# A nanobody against a DUF3211 domain-containing protein

The surface this nanobody covers is made mostly of β-strands, where glycines and hydrophobic side chains lie among charged ones. It belongs to a DUF3211 domain-containing protein from Thermofilum sp. All structures and binding outcomes described here are computed, not measured.

Target sequence: MQNFRLANPEALVDIYRRVAQEAAPAKNVSRGGADLRKLDEAGSNLELVITYVYKPGRFAKEKTVVAVVPVKRAENGVFVGEVGATVIRVLSMKKGNLEEEWSGSLEEAKAQLPEVVGAFEADMEALTKTLSKRS

Starting nanobody: QVQLQESGGGLVQPGGSLRLSCAASGTSSRLFLAGWYRQAPGKERELVASIIGGGNTNYAESVEGRFTISRDNVKNTLYLQMNSLKPEDTAMYYCRDYLAKSWGQGTQVTVSS

Predicted structure:
């Protein structure tokens, strides 16, 4: 999985939203949204947070799947999105509460959530392609 | 570190309305995955309403049609509009940011004649 790079991380969510509109995900997956989180005061460690809504089967509970992509400032000032280091978190309703059911690496999630990981990987490929054209 | 502060609670008569607010500060979280919970005396804390990024909302059956969750991304504030209040809505109301796994301190809502 290729990393993406950009100079201005503030634009990242808007760019993601535009590229994500270009393809429908699998029929049991929809997109929930995206946000950019700042993890330190310096703004050098960010996270791109993307959500999907996943229904694994007709009688199964709907789940919110959260992809957390690290976005870090490199030595040259350009921000690098480390797509391969994505952490996947799965939230579902338990006893009337939205709780984290599972979390793992992108590789671990491929086995359990192939439709969602497929949608995520397609979104990241489109994002990386779009950002490489702007460099 | 997200810091959450609830406000807008109070004493209200049955059938009345209140609007709760939850302000987020500290980190740059925009309450992207967030919700309102409540806890009545002697009961477990329960989910009242949640909102995820992109505006998807979920409600407890007991409040659906009466309560509305919303978010103001400019003010970084989560709201709960509570209409047609009933005595059984009496509880301490808490805001939660799911990504930060943090809670506010709560605001009391009391519905009584």

Residues are numbered sequentially along each chain, not by an antibody scheme. Each step makes one or more replacements in the template, the best design so far, and is compared with it.

## Step 1: L99M

The binder's Leu99, in CDR3, rests against target Arg37 and Val49. Replacing it with methionine is predicted to be harmless, and the template stays. Met99 reaches the same residues, which suggests that a flexible hydrophobic chain of similar size can stand in for leucine.

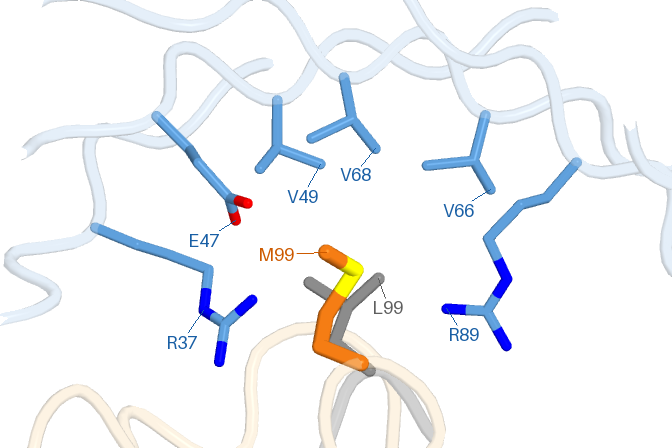
L99M near target Arg37, Val49 and Arg89, with the old side chain gray, the new one orange and target residues blue. Each close-up shows one of several predicted models, with close polar atoms joined by dashes; the text goes by what most predictions agree on, which may be fewer bonds.

## Step 2: R96I

Arg96, also in the binder's CDR3, only grazes target Leu98. With isoleucine here, predicted affinity holds about level, so the replacement is not kept. Ile96 finds no lasting partner. The arginine probably contributes little in this template, and a shorter hydrophobic side chain adds nothing.

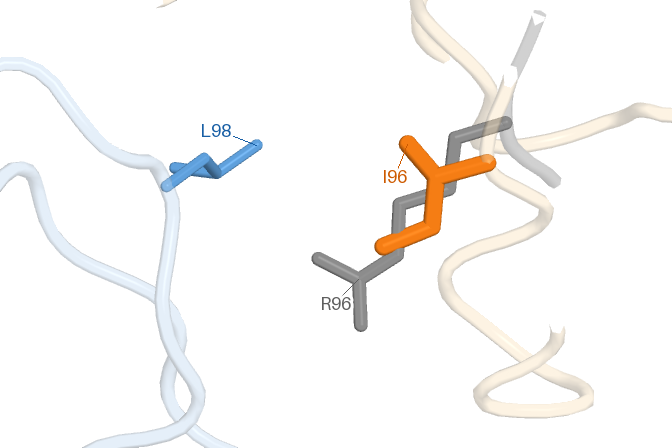
R96I beside target Leu98.

## Step 3: G53Q

In CDR2, the binder's Gly53 lies lightly against target Gly32, Gly33 and Thr51. The glutamine variant underperforms in silico and is dropped.

Gln53 hydrogen-bonds to target Thr51 and the backbone of Gly33 and Val49, and presses against Gly33, Ala34 and Thr51. However, the binder's Phe32 loses its hold on target Gly33 and Thr51. The glutamine seems to compete for space that the ring uses better.

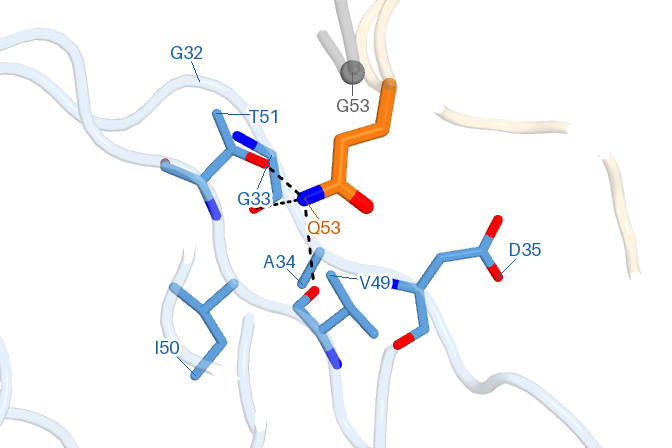
G53Q among target Gly33, Ala34, Val49 and Thr51.

## Step 4: F32R/L33T

The binder's Phe32, in CDR1, spreads across target Gly33, Ala34, Asp35, Val49 and Thr51, while its neighbor Leu33 meets target Thr51. When they become arginine and threonine, predicted affinity falls sharply, and the pair is discarded.

No reliable bound arrangement emerges. Putting charged and polar groups in place of hydrophobic ones plausibly spoils a close-fitting patch, though this step cannot divide the blame.

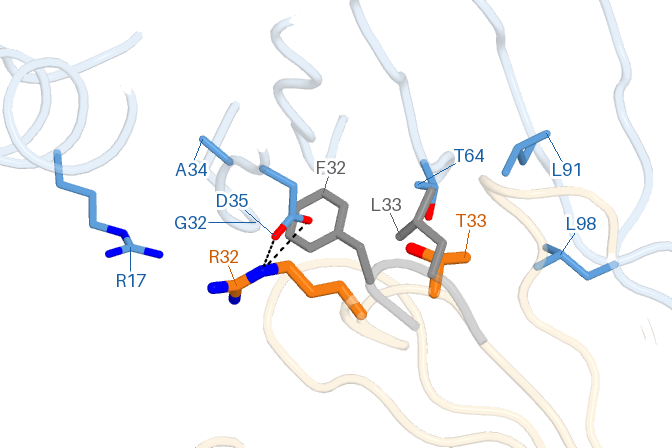
F32R/L33T with target Gly32, Ala34, Asp35 and Thr64.

## Step 5: I52S

Ile52, in the binder's CDR2, just brushes target Val53 and Thr64. With serine in its place, the design is expected to be a much weaker binder and is set aside.

Its placement on the target is uncertain, and the light original contacts do not explain so large a loss. Hydrophobic bulk here may support the loop or shield the interface from water.

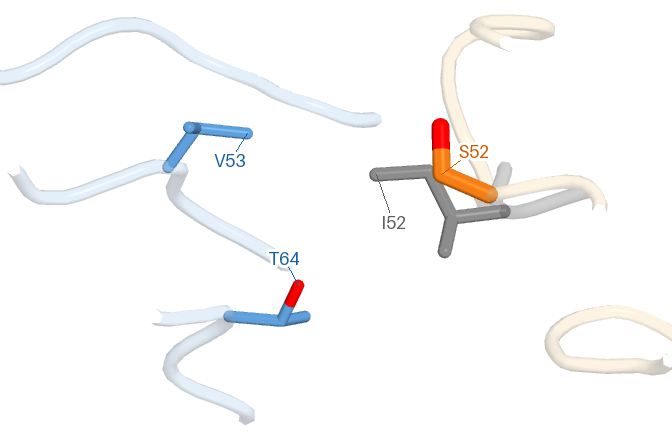
I52S laid onto the template's pose, near target Val53 and Thr64.

## Step 6: L33F/I52L

The binder's Leu33, against target Thr51, becomes phenylalanine, and its Ile52, at the fringe of target Val53 and Thr64, becomes leucine. The combination is predicted to be harmful, and the template is unchanged.

No dependable pose is available to inspect. Both positions remain hydrophobic, so size or shape is the likelier problem, but this step alone cannot say at which position.

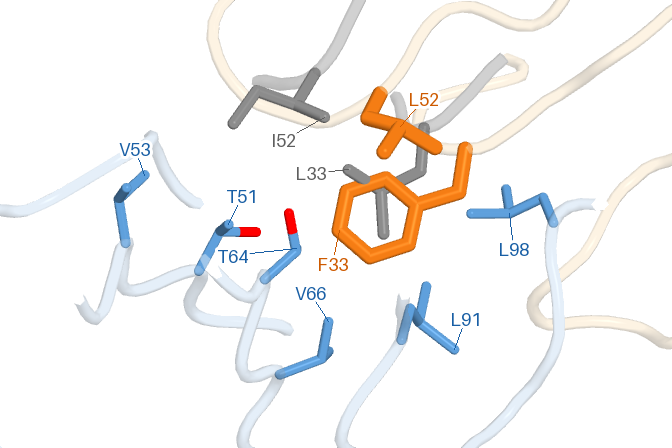
L33F/I52L near target Thr51, Val53, Thr64 and Val66.

## Step 7: S28N/G54V

The binder's Ser28, in CDR1, hydrogen-bonds to the backbone of target Lys38, and its Gly54, in CDR2, skims target Gly32 and Gly33. Asparagine and valine at these positions leave predicted affinity about where it was, and neither is retained.

Asn28 leans on target Lys38, and Val54 forms a backbone-to-backbone hydrogen bond with target Gly32. Binder Arg30 and Ile52 also settle against target Asp35 and Thr64, respectively. These gains may merely offset the lost serine bond.

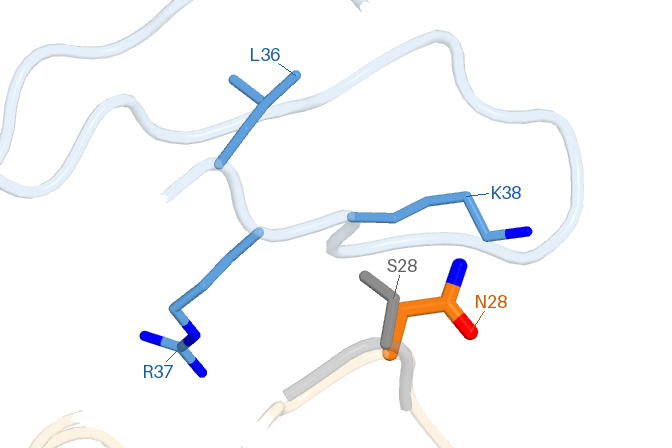
S28N beside target Leu36, Arg37 and Lys38.

## Step 8: N56R

Asn56, in the binder's CDR2, makes only glancing contact with target Val53. An arginine here performs much like the template in silico and is not adopted. Arg56 forms a salt bridge with target Glu62, while binder Ser28 loses its bond to target Lys38. A charge pair exposed to water often yields little, which may be the case here.

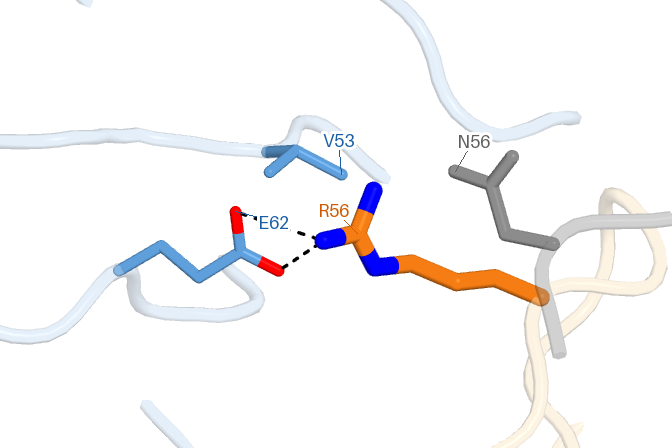
N56R with target Val53 and Glu62.

## Step 9: Y98F/L99Y

In CDR3, the binder's Tyr98 sits against target Leu98, and its Leu99 against target Arg37 and Val49. They become phenylalanine and tyrosine. Predicted affinity falls, so both original residues stay.

The complex cannot be modelled with confidence. Since methionine is tolerated at 99, a rigid ring may be too bulky there, but losing the hydroxyl at 98 could also matter.

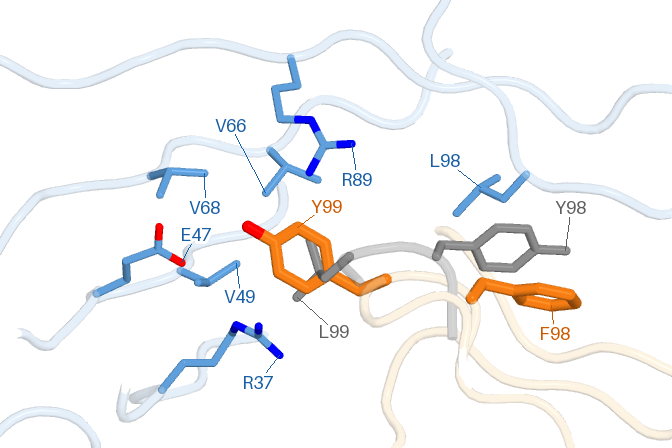
Y98F/L99Y near target Arg37, Val49, Arg89 and Leu98.

## Step 10: F32W

Tryptophan replaces the binder's Phe32, which covers target Gly33, Ala34, Asp35, Val49 and Thr51. The variant is expected to be a weaker binder and is rejected.

Trp32 still lies over target Gly33 through Asp35 and hydrogen-bonds to Thr51, but no longer nestles against Val49. Binder Ile52 gains contact with target Thr64. The larger ring apparently fits less well, and a new hydrogen bond does not compensate.

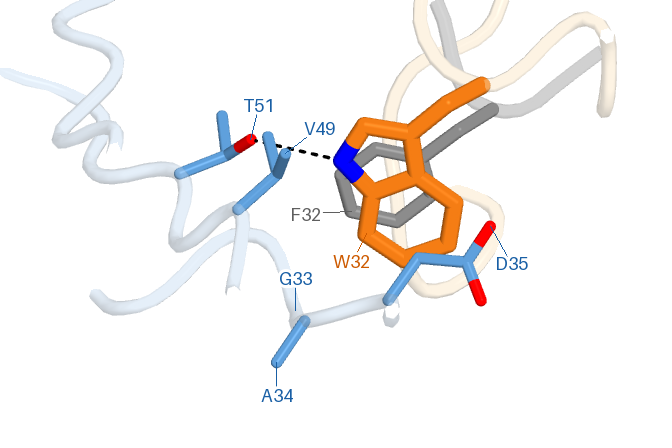
F32W over target Gly33, Ala34, Asp35, Val49 and Thr51.

## Step 11: F32R/G53Q

Arginine replaces the binder's Phe32, and glutamine its Gly53. Both originals face the patch around target Gly33 and Thr51, the ring broadly and the glycine lightly. The pair underperforms badly in silico and goes no further.

No trustworthy pose results. The loss exceeds that of G53Q alone, suggesting that arginine is a poor substitute for the ring, even with the acidic target Asp35 nearby.

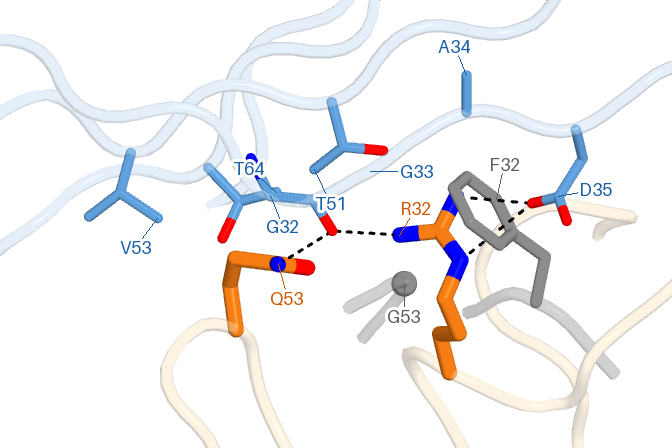
F32R/G53Q near target Gly33, Ala34, Asp35 and Thr51.

## Step 12: I52L

The binder's Ile52, in faint contact with target Val53 and Thr64, becomes leucine, this time alone. Predicted affinity rises, and this design becomes the template.

Leu52 fits against target Thr64 and Leu98. In CDR1, binder Thr27 now meets target Asp40 and Glu41, and binder Ser28 pairs backbone to backbone with target Lys38. Leucine branches farther from the main chain than isoleucine, which may place its hydrophobic bulk better. The result also points to L33F as the harmful part of step 6.

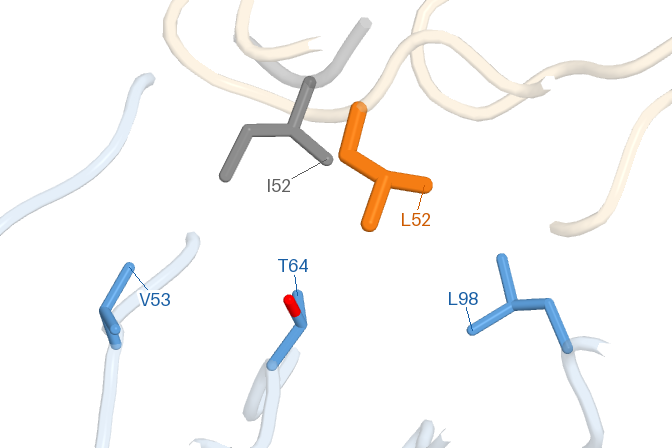
I52L with target Val53, Thr64 and Leu98.

## Step 13: S28I/K101N

The binder's Ser28 shares a backbone hydrogen bond with target Lys38. Its Lys101, in CDR3, forms a salt bridge with target Glu100 while lying near the like-charged Arg89. Changing them to isoleucine and asparagine is predicted to be harmful, so the template stands.

Ile28 touches target Lys38 without the hydrogen bond, and Asn101 has no steady partner. Either loss could be responsible, and removing the possible repulsion from target Arg89 is not enough to rescue the pair.

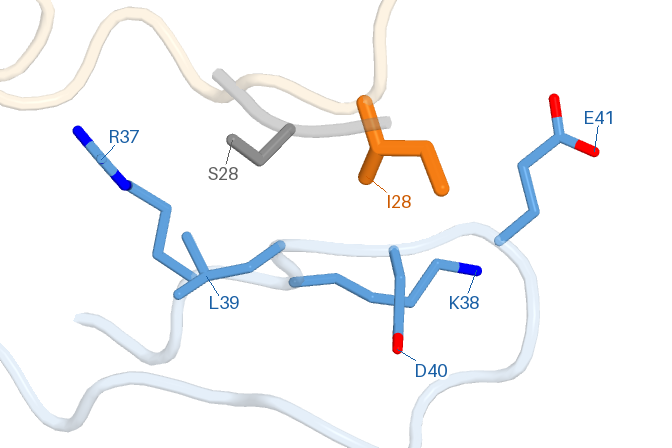
S28I beside target Arg37, Lys38, Leu39, Asp40 and Glu41.

## Step 14: K101R

The binder's Lys101, paired with target Glu100 and close to Arg89, now becomes arginine. This variant outperforms the template in silico and takes its place.

Arg101 keeps both the salt bridge and the like-charged neighbor, so the contacts do not explain the gain. Its broad guanidinium group may engage the carboxylate with better geometry.

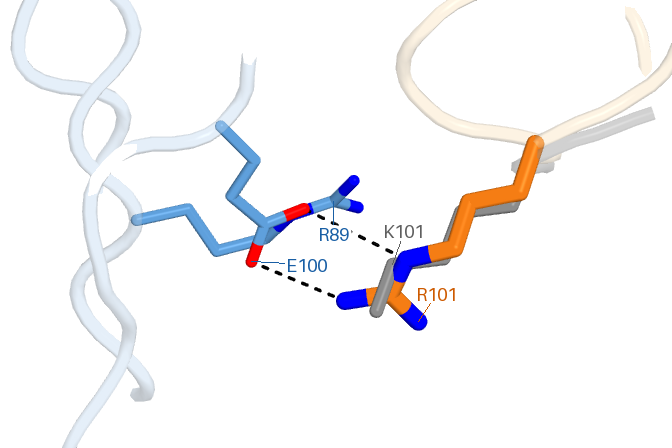
K101R with target Arg89 and Glu100.

## Step 15: G54E/N56R

In CDR2, the binder's Gly54 lightly touches target Gly32, Gly33 and Thr51, while its Asn56 has no consistent partner. With glutamate and arginine, respectively, the design is expected to be a stronger binder, and both replacements are carried forward.

Glu54 forms a salt bridge with Arg17 on a target helix. It also pairs backbone to backbone with target Gly32, lies against Gly33 and hydrogen-bonds to the Ala34 backbone. Arg56 rests on target Val53. Elsewhere, binder Arg96 gains a salt bridge with target Glu99 and binder Arg101 contacts target Arg89, while binder Leu47 loses its packing against target Asn97.

Glu54 is a plausible source of the gain, since N56R alone changed little. That was on an earlier template, however, and G54E is not tested alone, so the credit belongs to the pair.

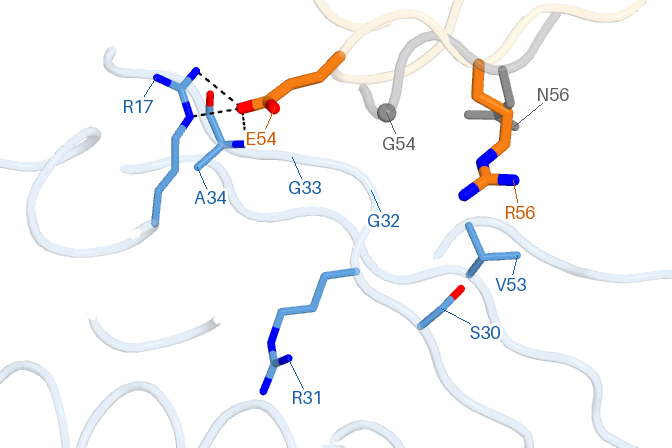
G54E/N56R with target Arg17, Gly32, Gly33, Ala34 and Val53.

## Step 16: S28Y/F32Y

The binder's Ser28 now hydrogen-bonds through its backbone to target Arg37, and its Phe32 still spans target Gly33 through Asp35, Val49 and Thr51. Both become tyrosine. Predicted affinity scarcely moves, and the template is retained.

Tyr28 stretches along target Lys38 through Glu41, hydrogen-bonding to the side chain and backbone of Glu41. Tyr32 bonds to the target's Ala34 backbone and keeps Ala34, Asp35 and Val49 covered, but gives up Gly33 and Thr51. Binder Arg96 loses its salt bridge with target Glu99. Gains and losses may cancel.

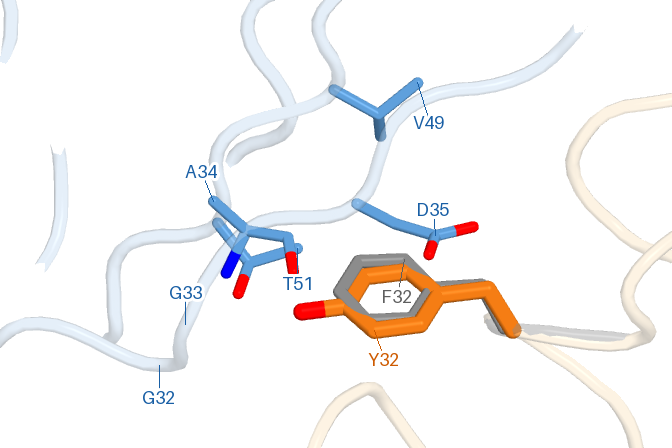
F32Y near target Gly33, Ala34, Asp35, Val49 and Thr51.

## Step 17: F32I

Isoleucine replaces the binder's Phe32 over that same patch, from target Gly33 to Val49 and Thr51. The design underperforms in silico, so phenylalanine stays.

Ile32 reaches only target Asp35 and Val49. Hydrophobicity alone seems insufficient: a flat ring can probably lie over the small glycine and alanine in a way that a branched chain cannot.

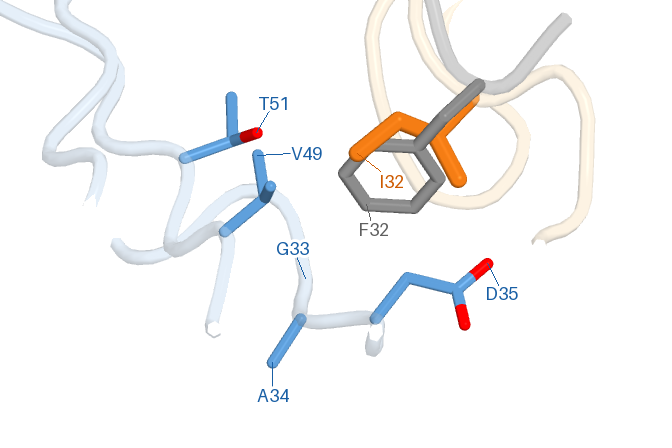
F32I with target Gly33, Ala34, Asp35, Val49 and Thr51.

## Step 18: T27V

Thr27, in the binder's CDR1, lies loosely beside the target's stretch from Lys38 to Glu41. Valine is predicted to be harmless but no improvement, and it is not kept. Val27 contacts target Leu39, while binder Arg96 loses its bridge to target Glu99. The threonine hydroxyl appears dispensable at this edge.

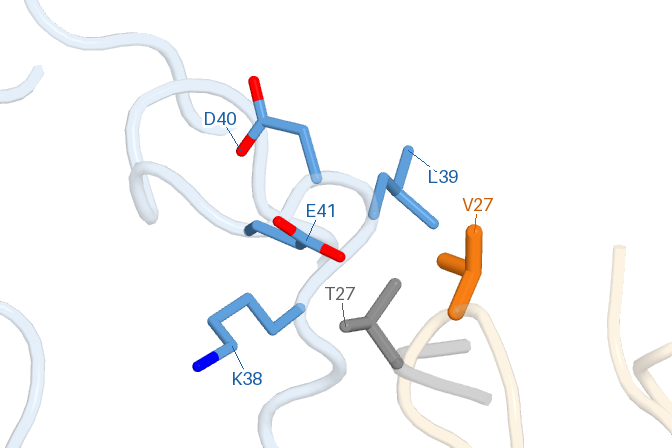
T27V beside target Lys38, Leu39, Asp40 and Glu41.

## The resulting design

The best design overall comes from step 15 and carries I52L/G54E/N56R/K101R. It is expected to be a much stronger binder than the starting nanobody, and its interface is modelled with confidence.

Final nanobody: QVQLQESGGGLVQPGGSLRLSCAASGTSSRLFLAGWYRQAPGKERELVASILGEGRTNYAESVEGRFTISRDNVKNTLYLQMNSLKPEDTAMYYCRDYLARSWGQGTQVTVSS

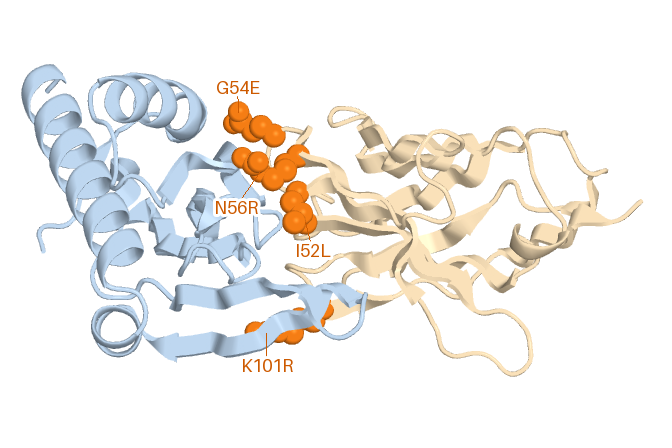
The whole final complex, with the target pale blue, the binder pale orange and side chains that differ from the start as orange spheres.

## What this target wants from a binder

The predictions favor a closely fitted hydrophobic center. Binder position 32 suits a phenylalanine-sized ring over target Gly33 through Asp35, Val49 and Thr51; tyrosine is tolerated, at least alongside S28Y. Leucine suits binder position 33, against target Thr51 and Val66, and position 52, against target Thr64 and Leu98. Glycine at binder position 53 appears to leave the ring room.

In CDR3, the modelled binder keeps Tyr98 against target Leu91 and Leu98, and Leu99 against target Arg37 and Val49, with both backbones hydrogen-bonding to target Arg89. Methionine is acceptable at 99. The binder's framework adds hydrogen bonds from Tyr37 to the target's Leu98 backbone and from the Leu47 backbone to target Asn97, with Leu47 also resting on target Met93.

Around this center, the predictions favor complementary charges: binder Arg101 facing target Glu100, and binder Glu54 facing target Arg17, introduced together with Arg56. Binder Arg30 and Arg96 also pair with target Asp35 and Glu99, though their value is not established. Binder position 27 looks permissive, and position 28 tolerates some paired changes.

The predictions argue against arginine, tryptophan or isoleucine at binder position 32, phenylalanine at 33, serine at 52 and glutamine at 53, and against the pairs Y98F/L99Y and S28I/K101N. On this surface, extra contacts seem to help only when the central fit is preserved.